Designing an antibody Fv against a carrier domain-containing protein from Streptomycetaceae

Target sequence: MYDILTSILTSRFRVKPELIRPDAPVRALGLDSLFMVELSLVLRKDPGVHVEVGDLLGADTLAELARAIERKHHASA

Starting design, with each chain numbered sequentially: VH: QVQLQQSGPELVKPGASVKISCKASGYTFTNYGISWVKQRPGEGPEWIGRIIPVLDEISSTGKFKDKATLTADKSSNTAYIHLSSLTSEDSAVYFCARIGDGFAEDYWGQGTTLTVSS VL: DIQMTQSPASLSASVGEAVTITCRLSENILDLLAWYQQKQGKSPQLLVYRADFLAEGVPSRFSGSGSGTQFSLKINSLQPEDFGTYYCQHAGGGSYTFGGGTKLEIK

Co-folded model of the target and the binder:
Amino acid sequence: MYDILTSILTSRFRVKPELIRPDAPVRALGLDSLFMVELSLVLRKDPGVHVEVGDLLGADTLAELARAIERKHHASA
Amino acid sequence: QVQLQQSGPELVKPGASVKISCKASGYTFTNYGISWVKQRPGEGPEWIGRIIPVLDEISSTGKFKDKATLTADKSSNTAYIHLSSLTSEDSAVYFCARIGDGFAEDYWGQGTTLTVSS
Amino acid sequence: DIQMTQSPASLSASVGEAVTITCRLSENILDLLAWYQQKQGKSPQLLVYRADFLAEGVPSRFSGSGSGTQFSLKINSLQPEDFGTYYCQHAGGGSYTFGGGTKLEIK
Repeated sequence: MYDILTSILTSRFRVKPELIRPDAPVRALGLDSLFMVELSLVLRKDPGVHVEVGDLLGADTLAELARAIERKHHASA
Repeated sequence: QVQLQQSGPELVKPGASVKISCKASGYTFTNYGISWVKQRPGEGPEWIGRIIPVLDEISSTGKFKDKATLTADKSSNTAYIHLSSLTSEDSAVYFCARIGDGFAEDYWGQGTTLTVSS
Repeated sequence: DIQMTQSPASLSASVGEAVTITCRLSENILDLLAWYQQKQGKSPQLLVYRADFLAEGVPSRFSGSGSGTQFSLKINSLQPEDFGTYYCQHAGGGSYTFGGGTKLEIK
């Protein structure tokens, strides 16, 4: 899931690749609750993961965000 | 197609309040944010704030925190701005806009003219 | 608060010329910058988002560039319909701030 998130960040949100690491704070990248809404829309389309925005808002780092998505991916698969 | 239809012009007295509506159509309302923007004659746009309807989350500038209250009705696909304690400084065109790709305001309402006149 | 400086404040140019409008910010905003065109009496219209992506239907003579603290909008081969006012905007991270604008007059 982390690799999918990294691809979305670089291709859709144009985050510089050198700023992307597991411990990177989401807010330090300029990513807020509206980003979480937009991310949930992207994930529903591809790879087809249904996440609630509330499940994403608790993540402070990119690794935590990827784990939150992965938990929902396994539960909905 | 994506459309934001705002309520009509308002002429009000100082000290009154007004509620401006923004009805969305042509997209899923809960998938996007709605911004509100103020523009006085001869001036540039000034961002007031946004609402994220699915979260009922509001973010606004400090200047507008006590002036403007943002709400949304998900059942009617309508966002609202409530402006209170009106003065002549509040006379402006008010726009709503959808916050879409890149967090940019990709679709705009037609604007609502508010005139505060003694 | 993020300070935004848009320059020039006004600009006159002839049809067929190229112009460049600059937006400078006091903080690194990555690529979260948009450009808008506003004609008198109308709503703003999105031209560019994320610094260099053209919005749908925007002619290819418009291009955005930059990242971090300095951004530019370039208009190649100006057309009569390009007159109006142009605004940059920091758009994202919960912060939405418009630049002061550039009025473009076509000679």

All structures and changes in binding here are predicted, not measured.

1. Is the mutant with VL leucine 32 changed to phenylalanine predicted to bind more strongly than the starting design? No, more weakly. VL Leu32 only grazes target Gly30, and with phenylalanine there the complex cannot be placed reliably. The rigid ring may be too bulky, but no contacts are available to confirm this. Leucine stays.

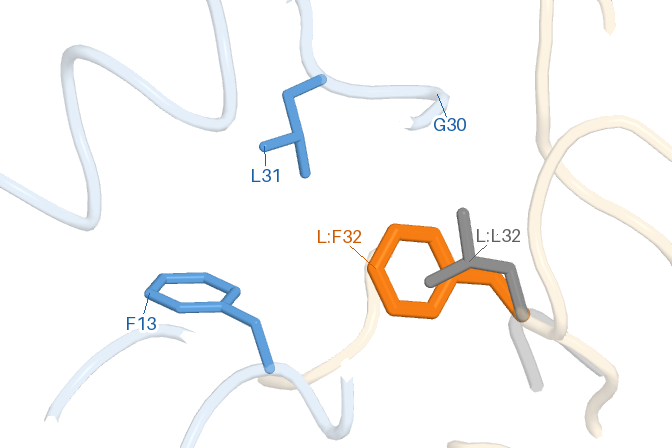
VL leucine 32 to phenylalanine, overlaid on the earlier pose near target Phe13, Gly30 and Leu31, with the old side chain gray, the new one orange and target residues blue. Each close-up shows one of several predicted models, with close polar atoms joined by dashes; the text follows the consensus of the predictions, so the two can differ.

2. What is the predicted effect of changing VH asparagine 31 to aspartate and VL aspartate 31 to alanine? Enhanced binding. VH Asp31 keeps the asparagine's packing against target Leu41, and its negative charge adds a salt bridge to target Arg44. VL Ala31 packs against target Arg14, which the aspartate only brushed. The pose also shifts, bringing VH Tyr32 onto target Leu41 and the backbone of VH Gly102 into a hydrogen bond with target Glu38, while some packing elsewhere is lost. Neither change can be credited alone, and both carry forward in the best design so far.

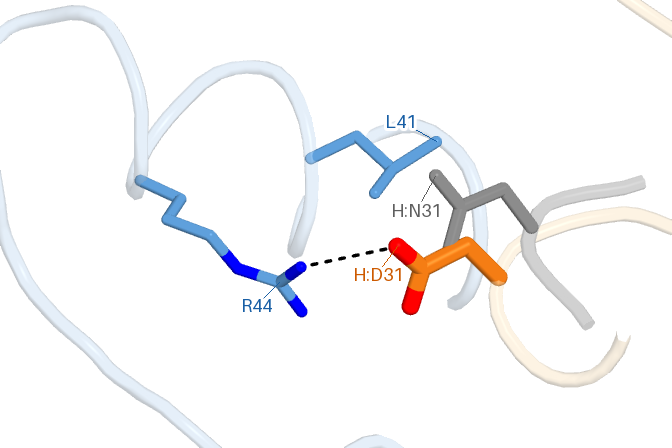
VH asparagine 31 to aspartate, with target Leu41 and Arg44.

3. Assume VH glutamate 57 becomes lysine and VH isoleucine 99 becomes leucine. Is binding predicted to drop? Yes, sharply. VH Glu57 hydrogen-bonds to target Ser33 and VH Ile99 packs against target Leu34, whereas the mutant has no dependable pose. Reversing the charge could break the hydrogen bond, and moving the side chain's branch could spoil the packing. Both changes are dropped.

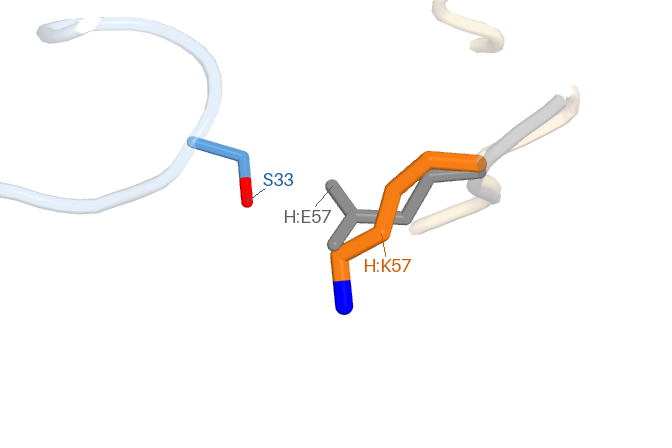
VH glutamate 57 to lysine, overlaid on the earlier pose beside target Ser33.

4. Does changing VL isoleucine 29 to phenylalanine give a stronger predicted binder than the best design so far? No, a roughly equivalent one. The isoleucine packs against target Leu29, while the ring just skims target Ala28. Neighbouring VL Leu30 gains packing on target Val15 and Gly30, which may offset the loss. Isoleucine is retained.

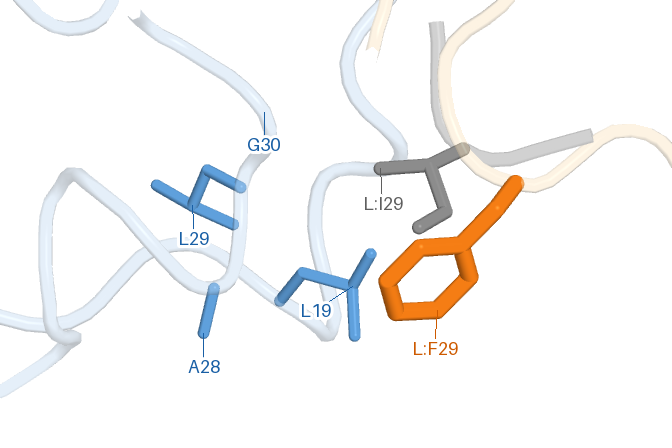
VL isoleucine 29 to phenylalanine, with target Leu19, Ala28, Leu29 and Gly30.

5. What does changing VH phenylalanine 103 to valine do to predicted binding? It reduces it. The ring lies against target Phe13, Leu34, Phe35 and Glu38, but the smaller valine reaches only Leu34. VL Arg50 picks up target Phe13 and Glu38, yet salt bridges from VH Arg50 to target Asp32 and from VH Asp101 to target Arg12 disappear. In this setting valine probably leaves the hydrophobic patch poorly covered, and it is not kept.

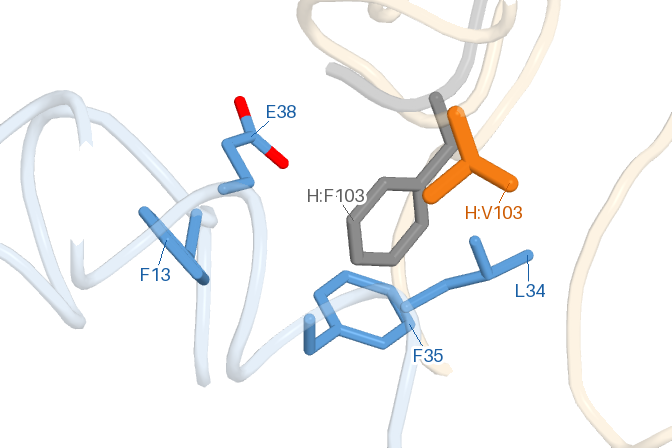
VH phenylalanine 103 to valine, with target Phe13, Leu34, Phe35 and Glu38.

6. Suppose VH phenylalanine 103 becomes tryptophan. Is binding predicted to drop? Yes, it is. Tryptophan still packs against target Phe13, Leu34 and Phe35 and adds a hydrogen bond to the Leu34 backbone, but it loses target Glu38. The larger ring may fit less comfortably, though the contacts do not clearly explain the decline. Phenylalanine stays.

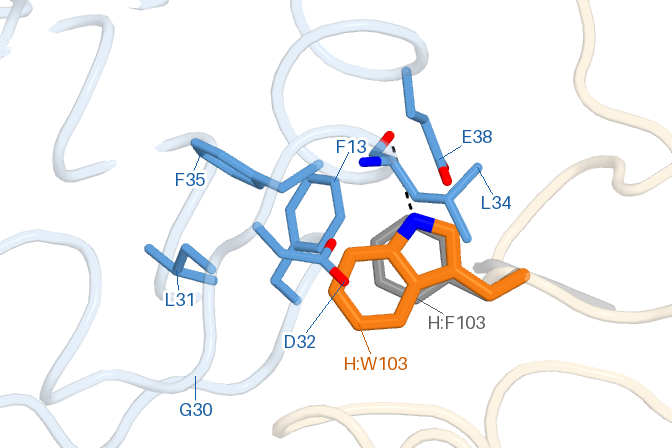
VH phenylalanine 103 to tryptophan, with target residues including Phe13, Leu34, Phe35 and Glu38.

7. Is a mutant changing VH aspartate 101 to glutamate and VH phenylalanine 103 to valine predicted to bind more strongly than the best design so far? No, more weakly. The longer VH Glu101 keeps the salt bridge to target Arg12 and forms another with target Lys45. However, VH Val103 again touches only target Leu34, and VH Arg50 again loses target Asp32. The added charge pair apparently cannot make up for this, and neither change is kept.

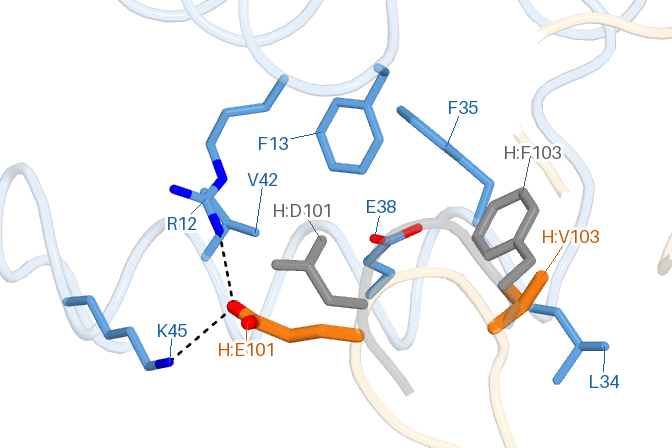
VH aspartate 101 to glutamate and phenylalanine 103 to valine, with target residues including Arg12, Leu34, Phe35 and Lys45.

8. How does predicted binding respond to changing VL arginine 50 to lysine and VL glycine 94 to aspartate? It is greatly reduced. VL Lys50 gains a backbone hydrogen bond with target Arg14, but gives up the arginine's packing on target Arg12 while staying near that positive charge. VL Gly94 lightly touches target Gly30 and Asp32, whereas the aspartate holds no lasting contact, perhaps because Asp32 repels it. Either change could be responsible, and both are discarded.

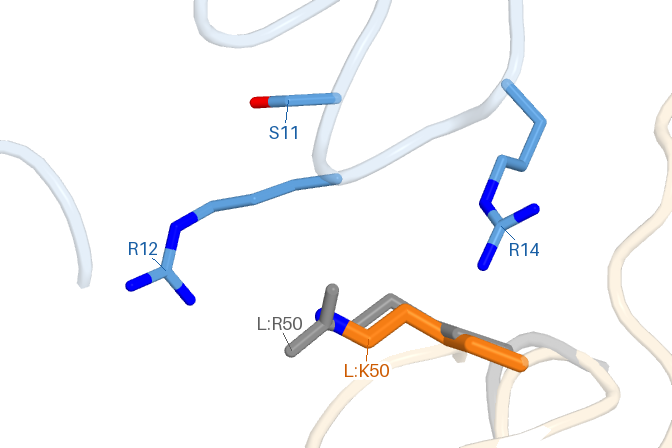
VL arginine 50 to lysine, with target Ser11, Arg12 and Arg14.

9. Assume VL leucine 30 becomes glycine and VL alanine 31 returns to aspartate. Is binding predicted to drop? Yes, by a large margin. Lacking a side chain, VL Gly30 loses the leucine's packing on target Leu31. VL Asp31 hardly meets target Arg14, despite their opposite charges. Nearby, VL Ile29 and Leu32 lose target Leu29 and Phe13, suggesting that the pair of changes loosens the whole loop. Neither carries forward.

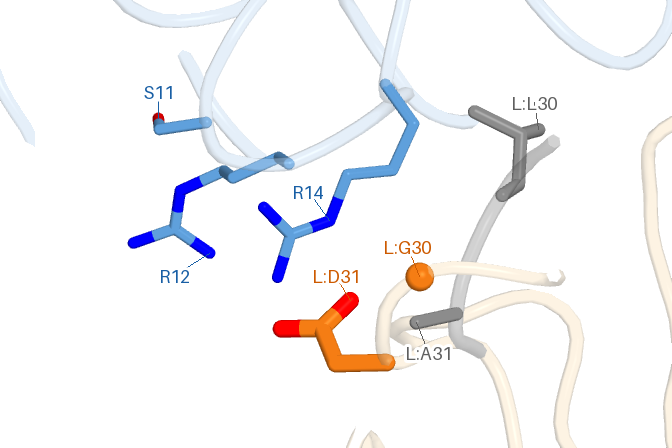
VL leucine 30 to glycine and alanine 31 to aspartate, with the old binder overlaid on the new pose near target Ser11, Arg12 and Arg14.

10. Does changing VL asparagine 28 to serine and VL glycine 93 to aspartate yield a stronger predicted binder? No, a far weaker one. Either residue at VL position 28 only brushes target Lys16. VL Asp93 grazes target Gly30, as the glycine did, but also approaches the like-charged target Asp32. VL Ile29 and Leu30 lose their packing on target Leu29 and Leu31. Repulsion or the loss of glycine's flexibility is a plausible cause, though the serine cannot be ruled out. Both changes are dropped.

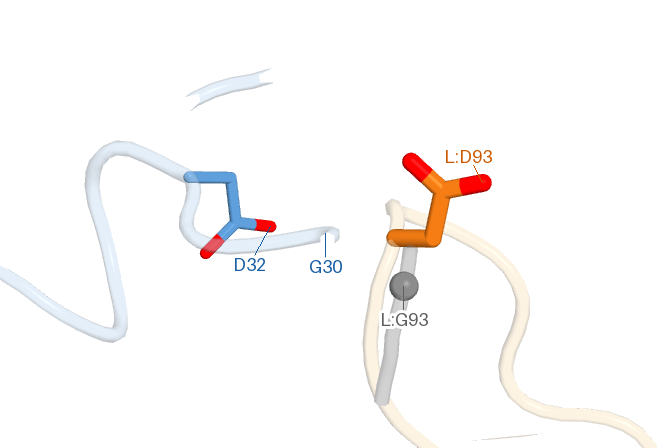
VL glycine 93 to aspartate, with target Gly30 and Asp32.

11. What is the predicted consequence of changing VH aspartate 101 to glutamate on its own? Reduced binding. Glutamate preserves the salt bridge to target Arg12 and avoids the aspartate's close approach to negatively charged target Glu38. VL Arg50 gains a salt bridge to that Glu38, while VH Phe103 stops packing against it. These mostly favorable shifts do not account for the result. Aspartate stays.

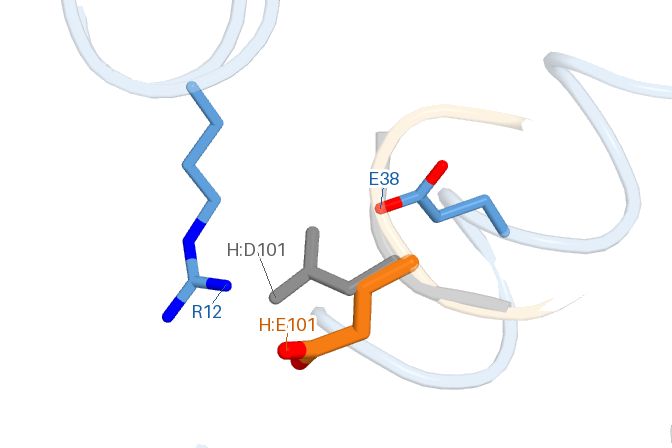
VH aspartate 101 to glutamate, with target Arg12 and Glu38.

12. Suppose VH phenylalanine 103 becomes valine and VL leucine 32 becomes asparagine. Is binding predicted to drop? No, it is predicted to rise. VH Val103 now packs against target Phe35 as well as Leu34, and VL Asn32 lies against Phe35, whereas the leucine lay against target Phe13. VL Arg50 takes up Phe13 and hydrogen-bonds to the target Arg12 backbone. VH Arg50 trades its salt bridge with target Asp32 for packing on Leu34, and VL Ile29 and Leu30 lose packing. Valine alone was unfavorable, so asparagine makes the difference in this pairing, perhaps by letting both chains settle around Phe35. Asparagine is untested alone, and the pair joins the best design so far.

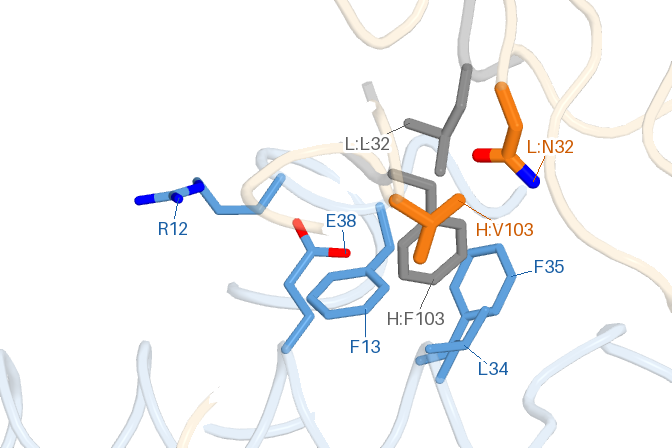
VH phenylalanine 103 to valine and VL leucine 32 to asparagine, with target Arg12, Phe13, Leu34, Phe35 and Glu38.

13. Is a mutant changing VH aspartate 31 to glutamate and VH arginine 50 to lysine a stronger predicted binder than the best design so far? No, it is much weaker. VH Glu31 still packs against target Leu41 and pairs with target Arg44, and VH Lys50 still rests on target Leu34. With charges and contacts preserved, the size of the loss is unexplained. Neither change is kept.

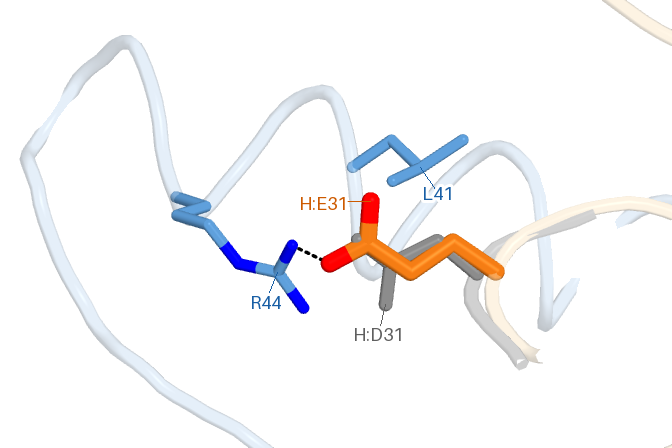
VH aspartate 31 to glutamate, with target Leu41 and Arg44.

14. What happens to predicted binding on changing VH leucine 55 to isoleucine and VL aspartate 52 to asparagine? It is essentially unaltered. VH Ile55 keeps target Leu57 but loses target Val53, and neutral VL Asn52 gives up the salt bridge to target Arg14. VL Leu30 gains packing on target Val15, which may compensate, or the lost contacts may matter little. The best design so far stands.

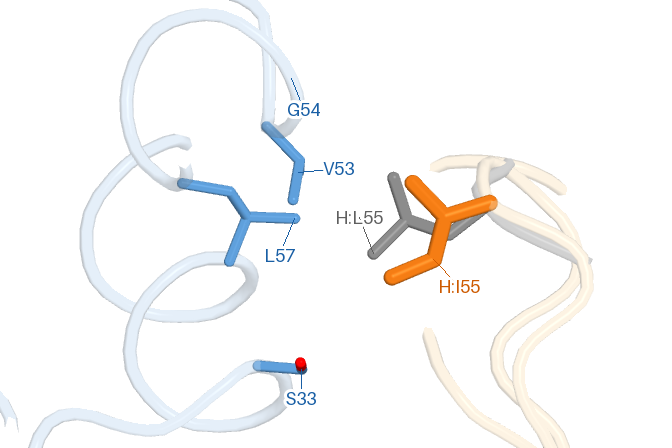
VH leucine 55 to isoleucine, with target Ser33, Val53, Gly54 and Leu57.

15. Assume VH aspartate 101 becomes glutamate, now alongside VH Val103 and VL Asn32. Is binding predicted to drop? Yes, it falls. Glutamate retains the salt bridge to target Arg12 and adds one to target Lys45, but VH Asp31 loses its packing on target Leu41, and VL Arg50 and Phe53 lose theirs on target Arg14. Every mutant with this glutamate loses packing somewhere, which hints that the longer side chain disturbs the fit. Aspartate remains.

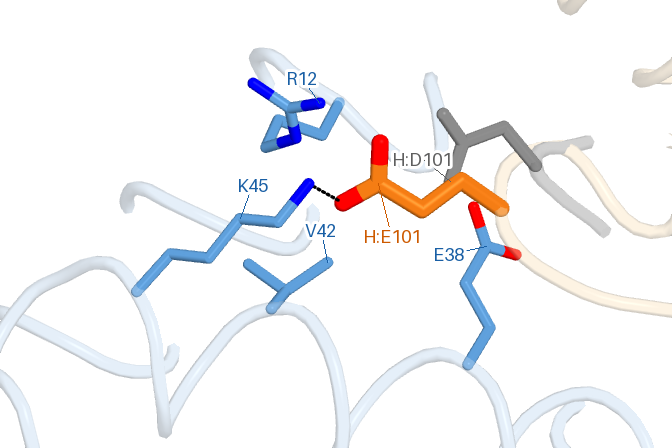
VH aspartate 101 to glutamate, with target Arg12, Glu38, Val42 and Lys45.

16. Does changing VL glycine 94 to serine give a stronger predicted binder than the best design so far? Yes, a stronger one. Glycine merely grazes target Asp32, while serine hydrogen-bonds to it. A small, neutral hydroxyl suits a carboxylate that would tend to repel the aspartate tried here earlier. The new bond seems to outweigh the loss of VL Tyr96 packing on target Leu34, and serine is kept.

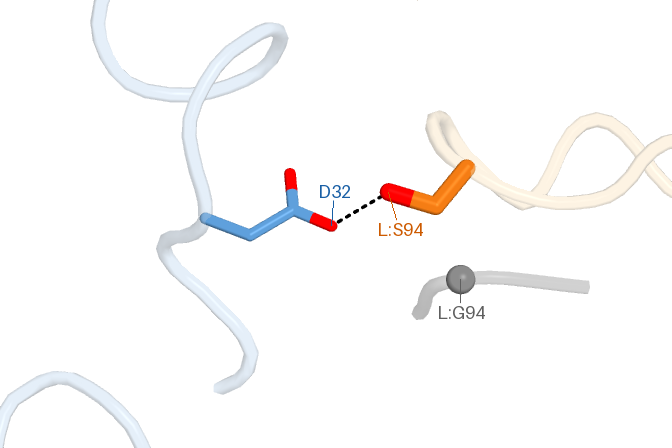
VL glycine 94 to serine, with target Asp32.

The best design overall carries VH Asp31 and Val103 with VL Ala31, Asn32 and Ser94. It has a confidently modelled interface and is predicted to bind far better than the starting design.

Final design: VH: QVQLQQSGPELVKPGASVKISCKASGYTFTDYGISWVKQRPGEGPEWIGRIIPVLDEISSTGKFKDKATLTADKSSNTAYIHLSSLTSEDSAVYFCARIGDGVAEDYWGQGTTLTVSS VL: DIQMTQSPASLSASVGEAVTITCRLSENILANLAWYQQKQGKSPQLLVYRADFLAEGVPSRFSGSGSGTQFSLKINSLQPEDFGTYYCQHAGGSSYTFGGGTKLEIK

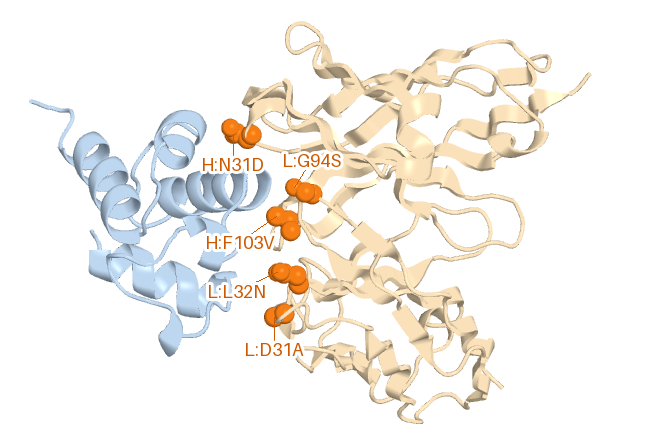
The whole final complex, with the target pale blue, the binder pale orange and side chains that differ from the start as orange spheres.

The predictions favor a binder that closely covers the target's hydrophobic Phe13, Leu34 and Phe35. VH Ile52, Ile99 and Arg50 surround Leu34, and VL Arg50 covers Phe13 while pairing with target Glu38. Compact VH Val103 suits Phe35 when partnered by VL Asn32, but is disfavored beside VL Leu32.

Around this patch, the predictions favor a short acid at VH position 31 for target Arg44, a small neutral hydrogen-bond donor at VL position 94 for target Asp32, and retaining VH Glu57 for target Ser33. Target Arg14 is met by packing from VL Ala31 and Phe53, while its salt bridge with VL Asp52 appears dispensable.

They disfavor phenylalanine at VL position 32, tryptophan at VH position 103 and glutamate at VH position 101. On the less certain evidence of paired changes, they also weigh against acids at VL positions 93 and 94, glycine at VL position 30, and lysine in place of Arg50 in either chain.